Fitting a nanobody to an archaeal cytidylate kinase

The site on this archaeal cytidylate kinase posed a problem of mixed chemistry. Its helices, strands and loops set greasy side chains beside charged groups and polar backbone. Covering a greasy group is generally favorable, but covering a polar one strips away water, a cost the binder has to repay with a well-placed partner.

The target sequence was: MIICLSGLPGSNTANISKLLALQLGIKYLSKEALLRKIAKLNKKTLQETEQEVASEEFVEKLRKLLLSEAKNDHVIIDWPLACWAMSEAELRVFLYSAPKQRAEKIIKKEKIPLSDAKRKIDEEEQKLRQNMLKLLGVNIYDVKNFDLAINVDKVGMEGAASVIIRYLKNVKMR

The starting binder, a nanobody of 113 residues, was: QVQLQESGGGLVQPGGSLRLSCAASGTISSLKNAGWYRQAPGKERELVASIILAGIIKYAESVEGRFTISRDNVKNTLYLQMNSLKPEDTAMYYCRDLQTDSWGQGTQVTVSS

Co-folded model of the target and the binder:
């Protein structure tokens, strides 16, 4: 079983994914863990592997790795590229947080002024959108890629995990 | 630490039925997040069925409709009801507690005429 969580920068996706993994008793695979696994399989450095991330060849390697990891196990992934790539996932969730709320979390985490946090969010989103459109020809955050969207500003981290668990209990998995 | 003991394996004819049991002991195991796995000779171990939080159930495609996973909360026991058994179901069957990543020793299921 593969469960993918996605969100824009500052959406608290990693912490929600870790909480969900703990509550379900299943594995969490971070972007960094997946990059290290792909680097090892291809006998490349982590830096060389990161430079290939937006290629079709890398996306196919990522898909193969994830299908292998889920063959006899259950995994939660919080990488937006992986979430877009994995149409075979049993559940793909978009964690929505408003720009102001995302800025506030970045301020708290990085201890920077509000103006710097807003600029960082705008720059990262624009860069990510441009790179994915330029290299892959896709919008990895397109709502069509997700089975469920949750407003995390309204329900919080524990609420988001509870909604996902309730959804999974009501979905007939085959 | 959890200790898992499988039982209920054996020799059956094609079309027969078996019920596997997995008893858990220990202070932290309840088999709330658990699964049945199988390994045929010369093959890798594969997931047969899993149950998470007593309500999130997944079956391997090859066994869906024939096998049923269930759990007894009072006895702390995981079950696998296997119906309409086929020769390709022949394998060693293992119980796994997903929370502790603990495995049983296995029980042999052989389907032969």
């Amino acid at each position: 079983m593969i469960i993918c969580l996605s969100g824009l920068p500052g959406s608290n996706t990693a912490n929600i994914s870790k909480l969900l993994a703990l509550q379900l008793g299943i594995k969490y695979l971070s972007k960094e863990a997946l990059l290290r696994k792909i680097a090892k399989l291809n006998k490349k450095t982590l830096q060389e592997t990161e430079q290939e991330v937006a290629s079709e060849e890398f996306v196919e390697k990522l898909r193969k790795l994830l299908l292998s990891e889920a063959k006899n196990d259950h995994v939660i992934i919080d990488w937006p590229l992986a979430c877009w790539a994995m149409s075979e996932a049993e559940l793909r969730v978009f964690l929505y947080s408003a720009p102001k709320q995302r800025a506030e979390k970045i301020i708290k985490k990085e201890k920077i002024p509000l103006s710097d946090a807003k600029r960082k969010i705008d720059e990262e989103e624009q860069k990510l959108r441009q790179n994915m459109l330029k290299l892959l020809g896709v919008n990895i955050y397109d709502v069509k890629n997700f089975d469920l969207a949750i407003n995390v500003d309204k329900v919080g981290m524990e609420g988001a995990a509870s909604v996902i668990i309730r959804y999974l209990k009501n979905v007939k998995m085959r | 630490q959890v200790q898992l003991q499988e039982s209920g394996g054996g020799l059956v004819q094609p079309g027969g039925s078996l019920r596997l049991s997995c008893a858990a002991s220990g202070t932290i195991s309840s088999l709330k997040n658990a699964g049945w796995y199988r390994q045929a000779p010369g093959k890798e171990r594969e997931l047969v069925a899993s149950i998470i939080l007593a309500g999130i159930i997944k079956y391997a495609e090859s066994v869906e409709g024939r096998f049923t996973i269930s759990r007894d909360n009072v006895k702390n026991t995981l079950y696998l009801q296997m119906n309409s058994l086929k020769p390709e179901d022949t394998a060693m069957y293992y119980c796994r507690d997903l929370q502790t990543d603990s495995w049983g020793q296995g029980t042999q299921v052989t389907v032969s005429s």

Residues are numbered sequentially along each chain, not by an antibody convention, and every edit refers to the binder. All structures and outcomes here were computed rather than measured. Each round was compared with the working design, meaning the best one found up to then.

The first round made p.Gln99Leu in CDR3, the binder's third binding loop. The starting design had no reliable placement on the target, so no contacts could be assigned to Gln99. The edited binder was predicted to stick far better and became the working design. Leu99 rested against the target's Gly25. Glycine leaves the backbone exposed, and leucine probably covered it at a lower cost in lost water than glutamine would.

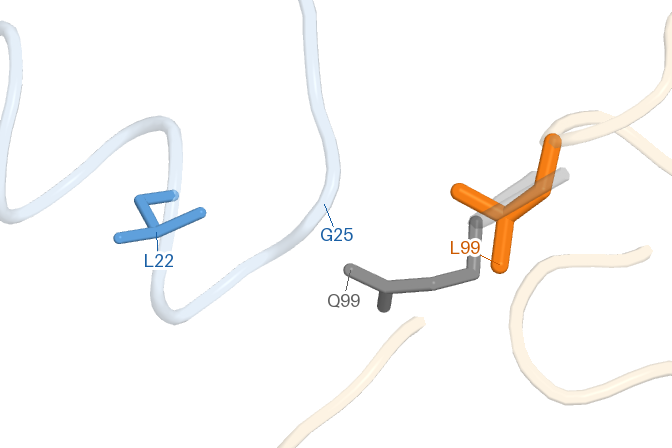
The p.Gln99Leu edit near target Leu22 and Gly25, with the old side chain gray, the new one orange and target residues blue. Here and below, any dashes link polar atoms that lie close in one sampled model; the discussion ignores those that don't recur across predictions.

Round two tried p.Ser50Arg in CDR2, where the serine had hydrogen-bonded to the target's His74. There was reason to expect much weaker binding, and the edit was set aside. The variant could not be placed with confidence. Arginine may have been too long for the space that serine occupied.

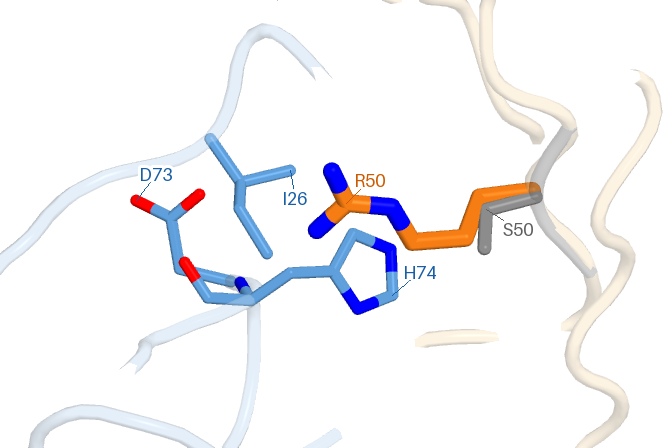
The p.Ser50Arg variant laid onto the earlier design's pose, with target Ile26, Asp73 and His74.

In round three, p.Tyr59Ala removed a CDR2 ring that only grazed the target's Arg174. The predicted result was neither gain nor loss, so the working design kept its tyrosine. Ala59 brushed the target's Met173 and Arg174, while binder Lys58 lost its packing on target Met1. The ring apparently contributed little at this edge of the interface.

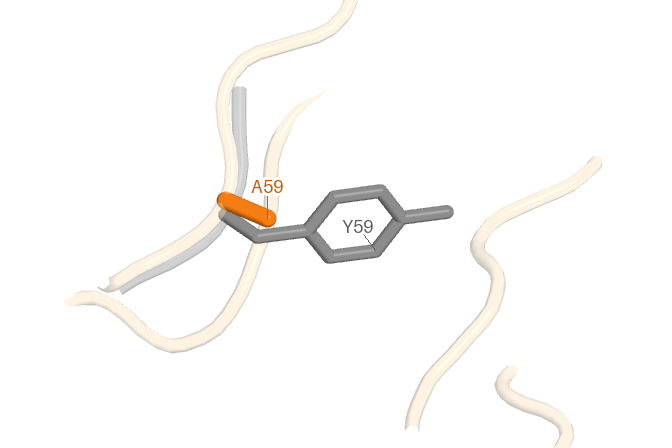
Close-up of p.Tyr59Ala, with no target residue near enough to be drawn.

Round four combined p.Ser50Arg and p.Lys58Phe in CDR2. Ser50 had its bond to target His74, while Lys58 lay against the target's Met1, His74 and Glu90 and formed a salt bridge with that glutamate. In the prediction, the pair hurt binding badly and was dropped. No trustworthy complex emerged. Arg50 alone had already done as much, so phenylalanine could not be judged.

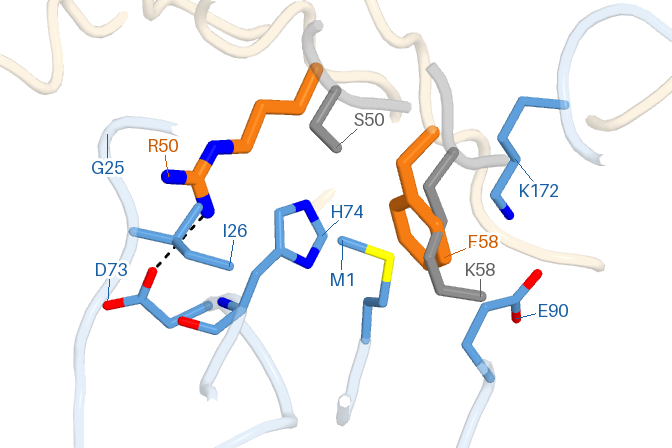
The p.Ser50Arg and p.Lys58Phe edits, with target residues including Met1, Asp73, His74 and Glu90.

Round five introduced p.Ile56Tyr, replacing a CDR2 side chain that packed against the target's Met1, Leu168 and Lys169. This binder was predicted to stick far less well and was not kept. It had no dependable pose, and a plausible inference was that the large, rigid ring did not fit the space isoleucine had filled.

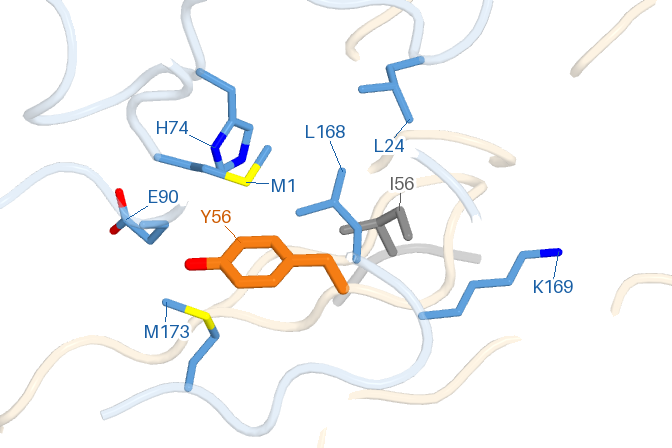
The p.Ile56Tyr edit, with target residues including Met1, Leu24, Leu168 and Lys169.

Round six made p.Arg96Lys in CDR3. The arginine had hydrogen-bonded to the backbone of target Asn72 and formed a salt bridge with target Asp73. Binding was expected to weaken, so arginine stayed. Lysine kept the hydrogen bond but not the bridge. Binder Arg45 and Leu47 also lost their backbone bonds to Asn72, although some packing appeared elsewhere. Charge alone seemed insufficient, perhaps because arginine's broad, forked tip could reach two partners at once.

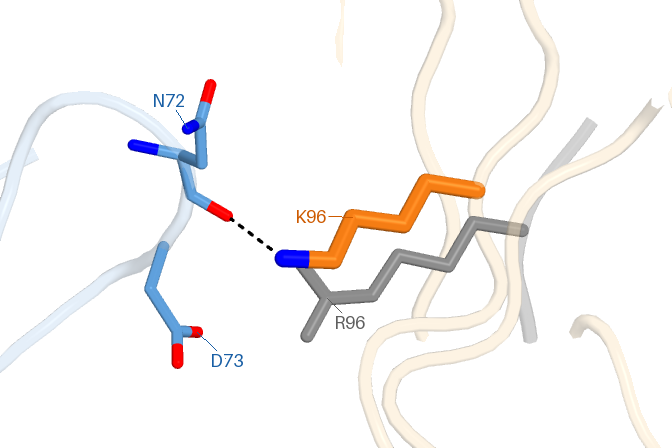
The p.Arg96Lys edit beside target Asn72 and Asp73.

Round seven tested p.Arg96His, replacing the same partner of target Asn72 and Asp73. The variant was modelled as a much poorer binder and was discarded. Its position on the target was uncertain. Histidine is shorter and mostly uncharged at neutral pH, so it probably could not reproduce arginine's interactions.

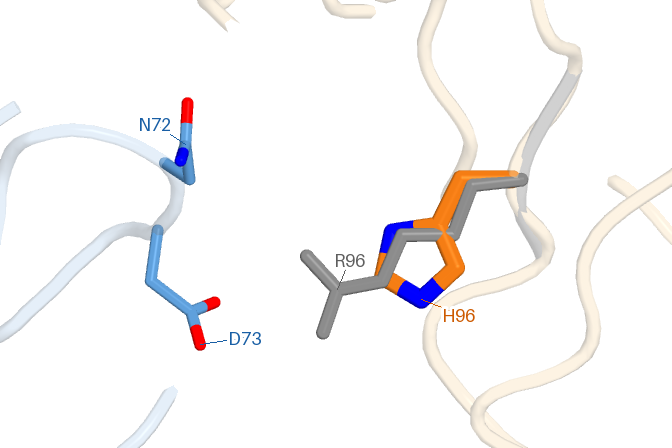
The p.Arg96His variant laid onto the earlier design's pose, with target Asn72 and Asp73.

Round eight paired p.Ile56Val with p.Lys58Tyr. Ile56 had touched the target's Met1, Leu168 and Lys169, while Lys58 had touched its Met1, His74 and Glu90, with a salt bridge to the last. Together the edits were predicted to help binding, and both entered the working design. Val56 sat against target Leu24 and Leu168. Tyr58 gave up the bridge but kept the packing, and also touched target Arg174 and hydrogen-bonded to its backbone. Binder Leu53 gained a backbone bond to target Leu24 and binder Ala54 met target Ile165, though binder Arg45 lost its bond to Asn72. CDR2 may have settled more snugly, but neither edit could be credited alone.

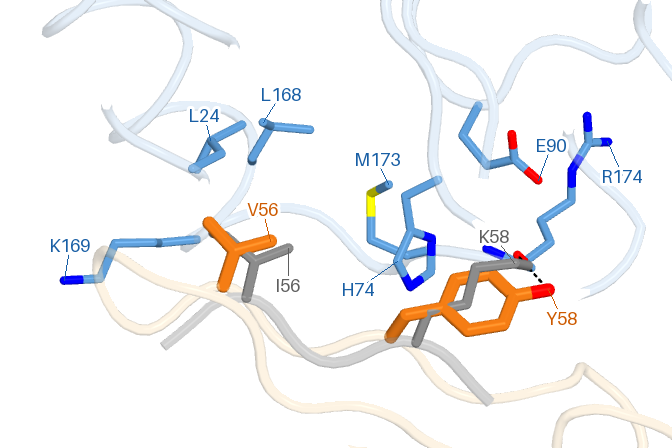
The p.Ile56Val and p.Lys58Tyr edits, with target residues including Leu24, His74, Glu90, Leu168 and Arg174.

Round nine made p.Leu53Asp and p.Ile57Phe in CDR2. Leu53 had packed on the target's Gln23 and Leu24, with a backbone bond to the latter, whereas Ile57 had only skimmed target Met173. The binder bearing both was predicted to stick far worse and was rejected. No convincing pose remained. Pressing a carboxylate against leucine could have been costly, but the phenylalanine might also have contributed.

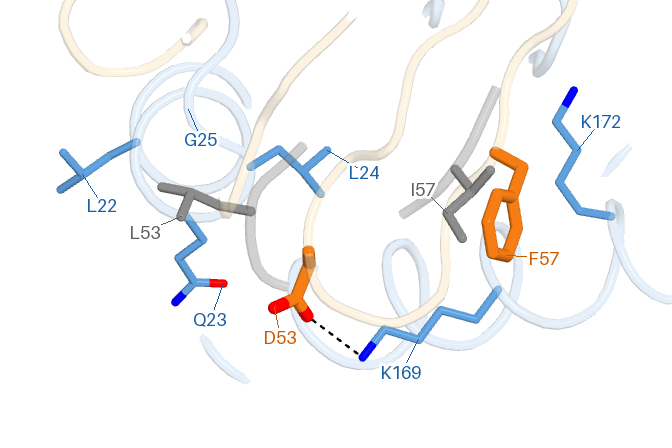
The p.Leu53Asp and p.Ile57Phe edits, with target residues including Gln23, Leu24, Gly25 and Lys169.

Round ten tried p.Ile52Leu in CDR2, where isoleucine had lain against the target's Leu24 and Ile26. There was reason to expect stronger binding, and the edit was carried forward. Leu52 touched target Ile26 and His74. Binder Ser50 gained packing on His74, binder Leu53 gained packing on target Gly25, and binder Arg45 recovered its bond to target Asn72. Since the two side chains are isomers, moving the branch point probably improved the fit.

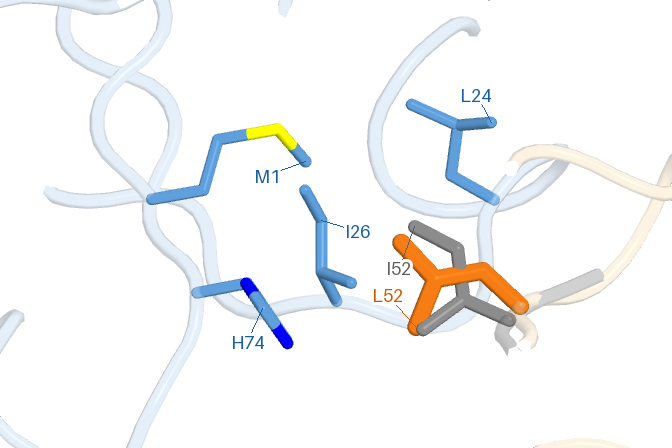
The p.Ile52Leu edit among target Met1, Leu24, Ile26 and His74.

In round eleven, p.Asn33Tyr replaced a CDR1 residue that hydrogen-bonded to the backbone of both Leu24 and Gly25 on the target. The variant was dropped, with far weaker predicted binding. Tyr33 packed on Gly25 and bonded to its backbone, but missed Leu24. Binder Ser50 lost its packing on target His74, and binder Arg96 its bridge to target Asp73. The ring seemed to disturb a polar network that the compact amide had suited.

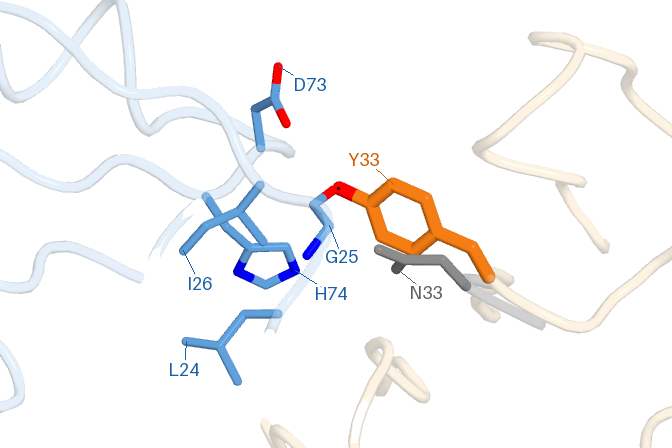
The p.Asn33Tyr edit, with target residues including Leu24, Gly25, Asp73 and His74.

Round twelve joined p.Tyr58Arg to p.Arg96Lys. Tyr58 had been resting on the target's Met1, His74 and Glu90, and Arg96 had held its Asn72 and Asp73. The combination appeared very harmful to predicted binding and was not adopted. Arg58 left His74 and Glu90, packing on target Met1 and Met173 and bonding to the backbone of target Leu168 and Val171. Lys96 again lacked the salt bridge, and binder Arg45 and Leu47 again lost their bonds to Asn72. The new contacts evidently did not compensate, though the share due to Arg58 was unclear.

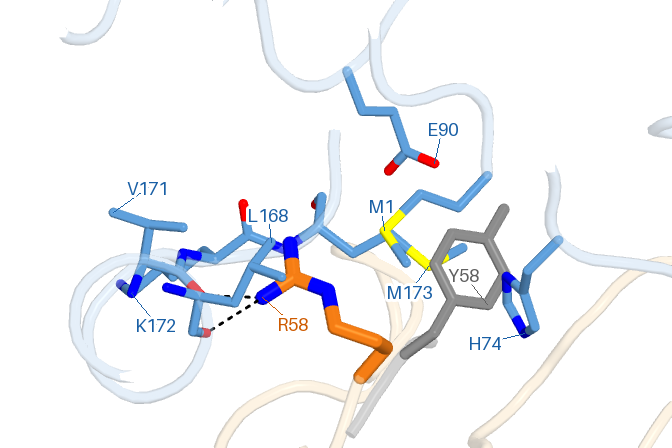
The p.Tyr58Arg edit, with target residues including Met1, His74, Glu90, Leu168 and Val171.

Round thirteen combined p.Ser50Arg with p.Leu99Val. Ser50 had bonded to and packed on target His74, and Leu99 had covered target Gly25. This binder was predicted to stick less well, and both edits were left behind. Here Arg50 did find a place, touching His74, bonding to the Gly25 backbone and forming a salt bridge with target Asp73. However, binder Arg96 lost both its partners, binder Asn33 lost its bond to target Leu24, and Val99 made no lasting contact. Arg50 may have crowded out its neighbors, and valine may have been too short, but the two effects could not be separated.

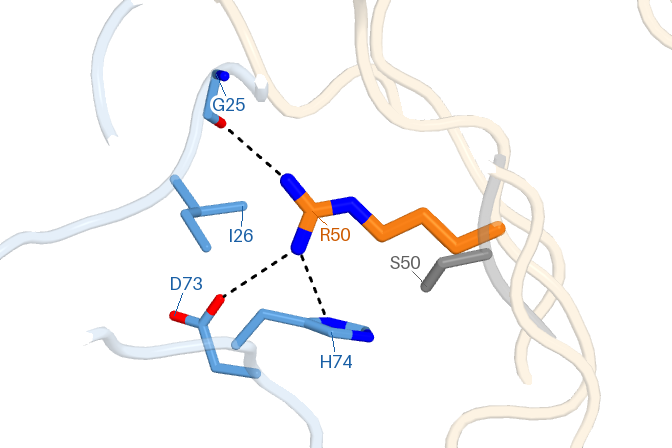
The p.Ser50Arg edit near target Gly25, Ile26, Asp73 and His74.

Round fourteen made p.Arg96Asn, exchanging the side chain that held the target's Asn72 backbone and Asp73. Weaker binding was expected, and the working design stood. Asn96 had no persistent target contact, although binder Leu47 gained packing on Asn72. Like lysine and histidine, asparagine presumably lacked arginine's combination of reach, charge and hydrogen-bond donors.

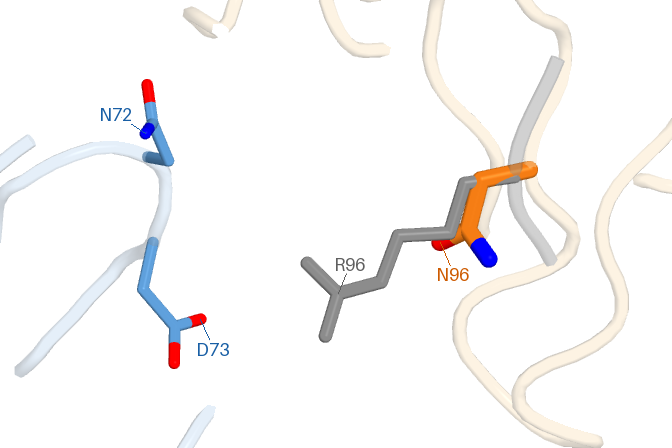
The p.Arg96Asn edit beside target Asn72 and Asp73.

Round fifteen tested p.Val56Thr, where valine had nestled against the target's Leu24 and Leu168. The variant was computed to bind much worse and was passed over. Thr56 touched only Leu24, and binder Ser50 lost its packing on target His74. Threonine has nearly valine's shape, so the likely cost was placing a hydroxyl in a greasy spot.

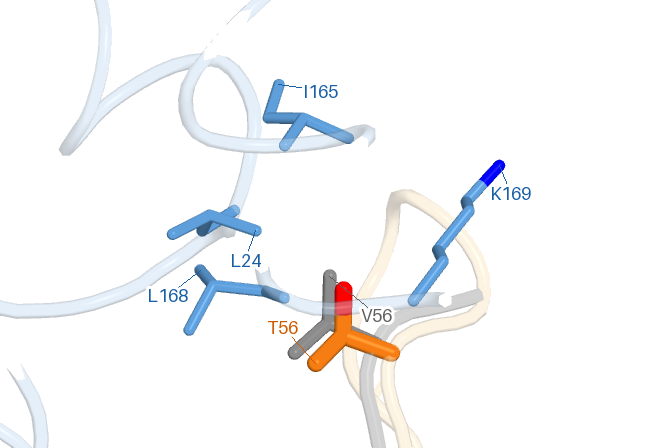
The p.Val56Thr edit among target Leu24, Ile165, Leu168 and Lys169.

Round sixteen introduced p.Ala54Asp in CDR2. The alanine had packed on target Ile165 and hydrogen-bonded through its backbone to target Lys169. The edit was predicted to hurt binding and was not retained. Asp54 kept both contacts without forming a salt bridge, while binder Val56 gained packing on Lys169 and binder Ser50 lost packing on target His74. These changes explained little, though an unpaired charge beside isoleucine may have been unfavorable.

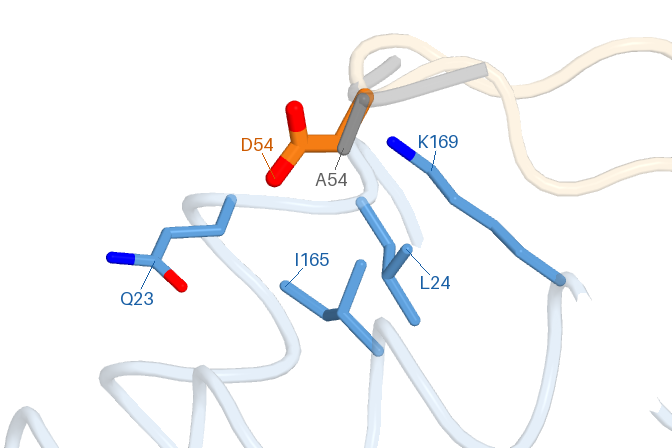
The p.Ala54Asp edit near target Gln23, Leu24, Ile165 and Lys169.

Round seventeen made p.Leu52Arg, replacing the leucine that lay on the target's Ile26 and His74. The resulting binder was predicted to stick far worse, so leucine remained. No reliable complex was obtained. A long, charged side chain probably suited this spot poorly, given that both isoleucine and leucine had been accommodated.

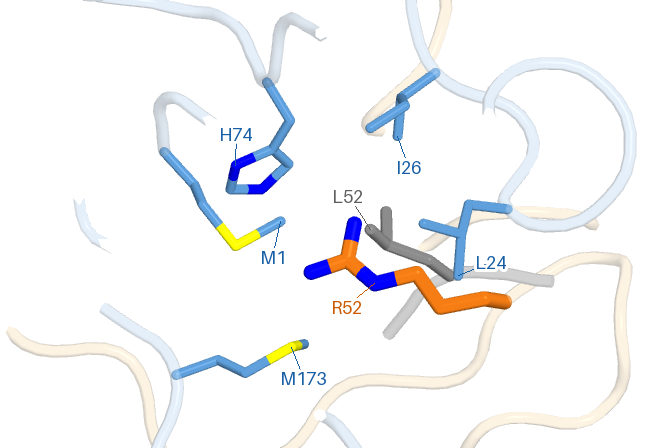
The p.Leu52Arg edit, with target residues including Leu24, Ile26 and His74.

The best design overall came from round ten and carried p.Ile52Leu, p.Ile56Val, p.Lys58Tyr and p.Gln99Leu. It had a confidently modelled interface and far better predicted binding than the start.

Its sequence was: QVQLQESGGGLVQPGGSLRLSCAASGTISSLKNAGWYRQAPGKERELVASILLAGVIYYAESVEGRFTISRDNVKNTLYLQMNSLKPEDTAMYYCRDLLTDSWGQGTQVTVSS

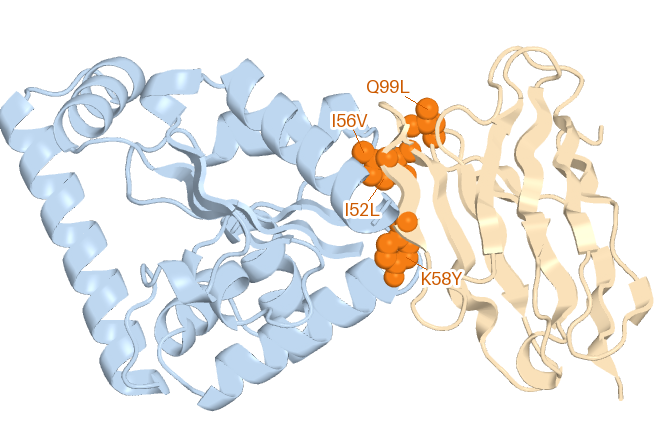
The whole final complex, with the target pale blue, the binder pale orange and side chains that differ from the start as orange spheres.

For the target's nonpolar surfaces, the predictions favored aliphatic binder side chains of closely matched shape: Leu52 on Ile26 and His74, Val56 on Leu24 and Leu168, Ala54 on Ile165, and Leu99 on Gly25. Binder Leu53 added packing on Leu24 and Gly25. Binder Tyr58 covered Met1, His74 and Glu90, though its advantage was seen only together with Val56.

For the target's polar groups, they favored keeping binder Asn33 against the Leu24 and Gly25 backbone, a small Ser50 against His74, and Arg96 spanning Asn72 and Asp73. The binder's framework supported these contacts, with Tyr37, Arg45 and Leu47 bonding to target Asn72 and Glu44 pairing with target Lys71.

The predictions argued against arginine at binder positions 50 and 52, aspartate at 54, tyrosine at 33 and 56, threonine at 56, and every tested replacement of Arg96. Position 59 tolerated losing its ring. Overall, they favored refining the nonpolar fit while leaving the polar network intact.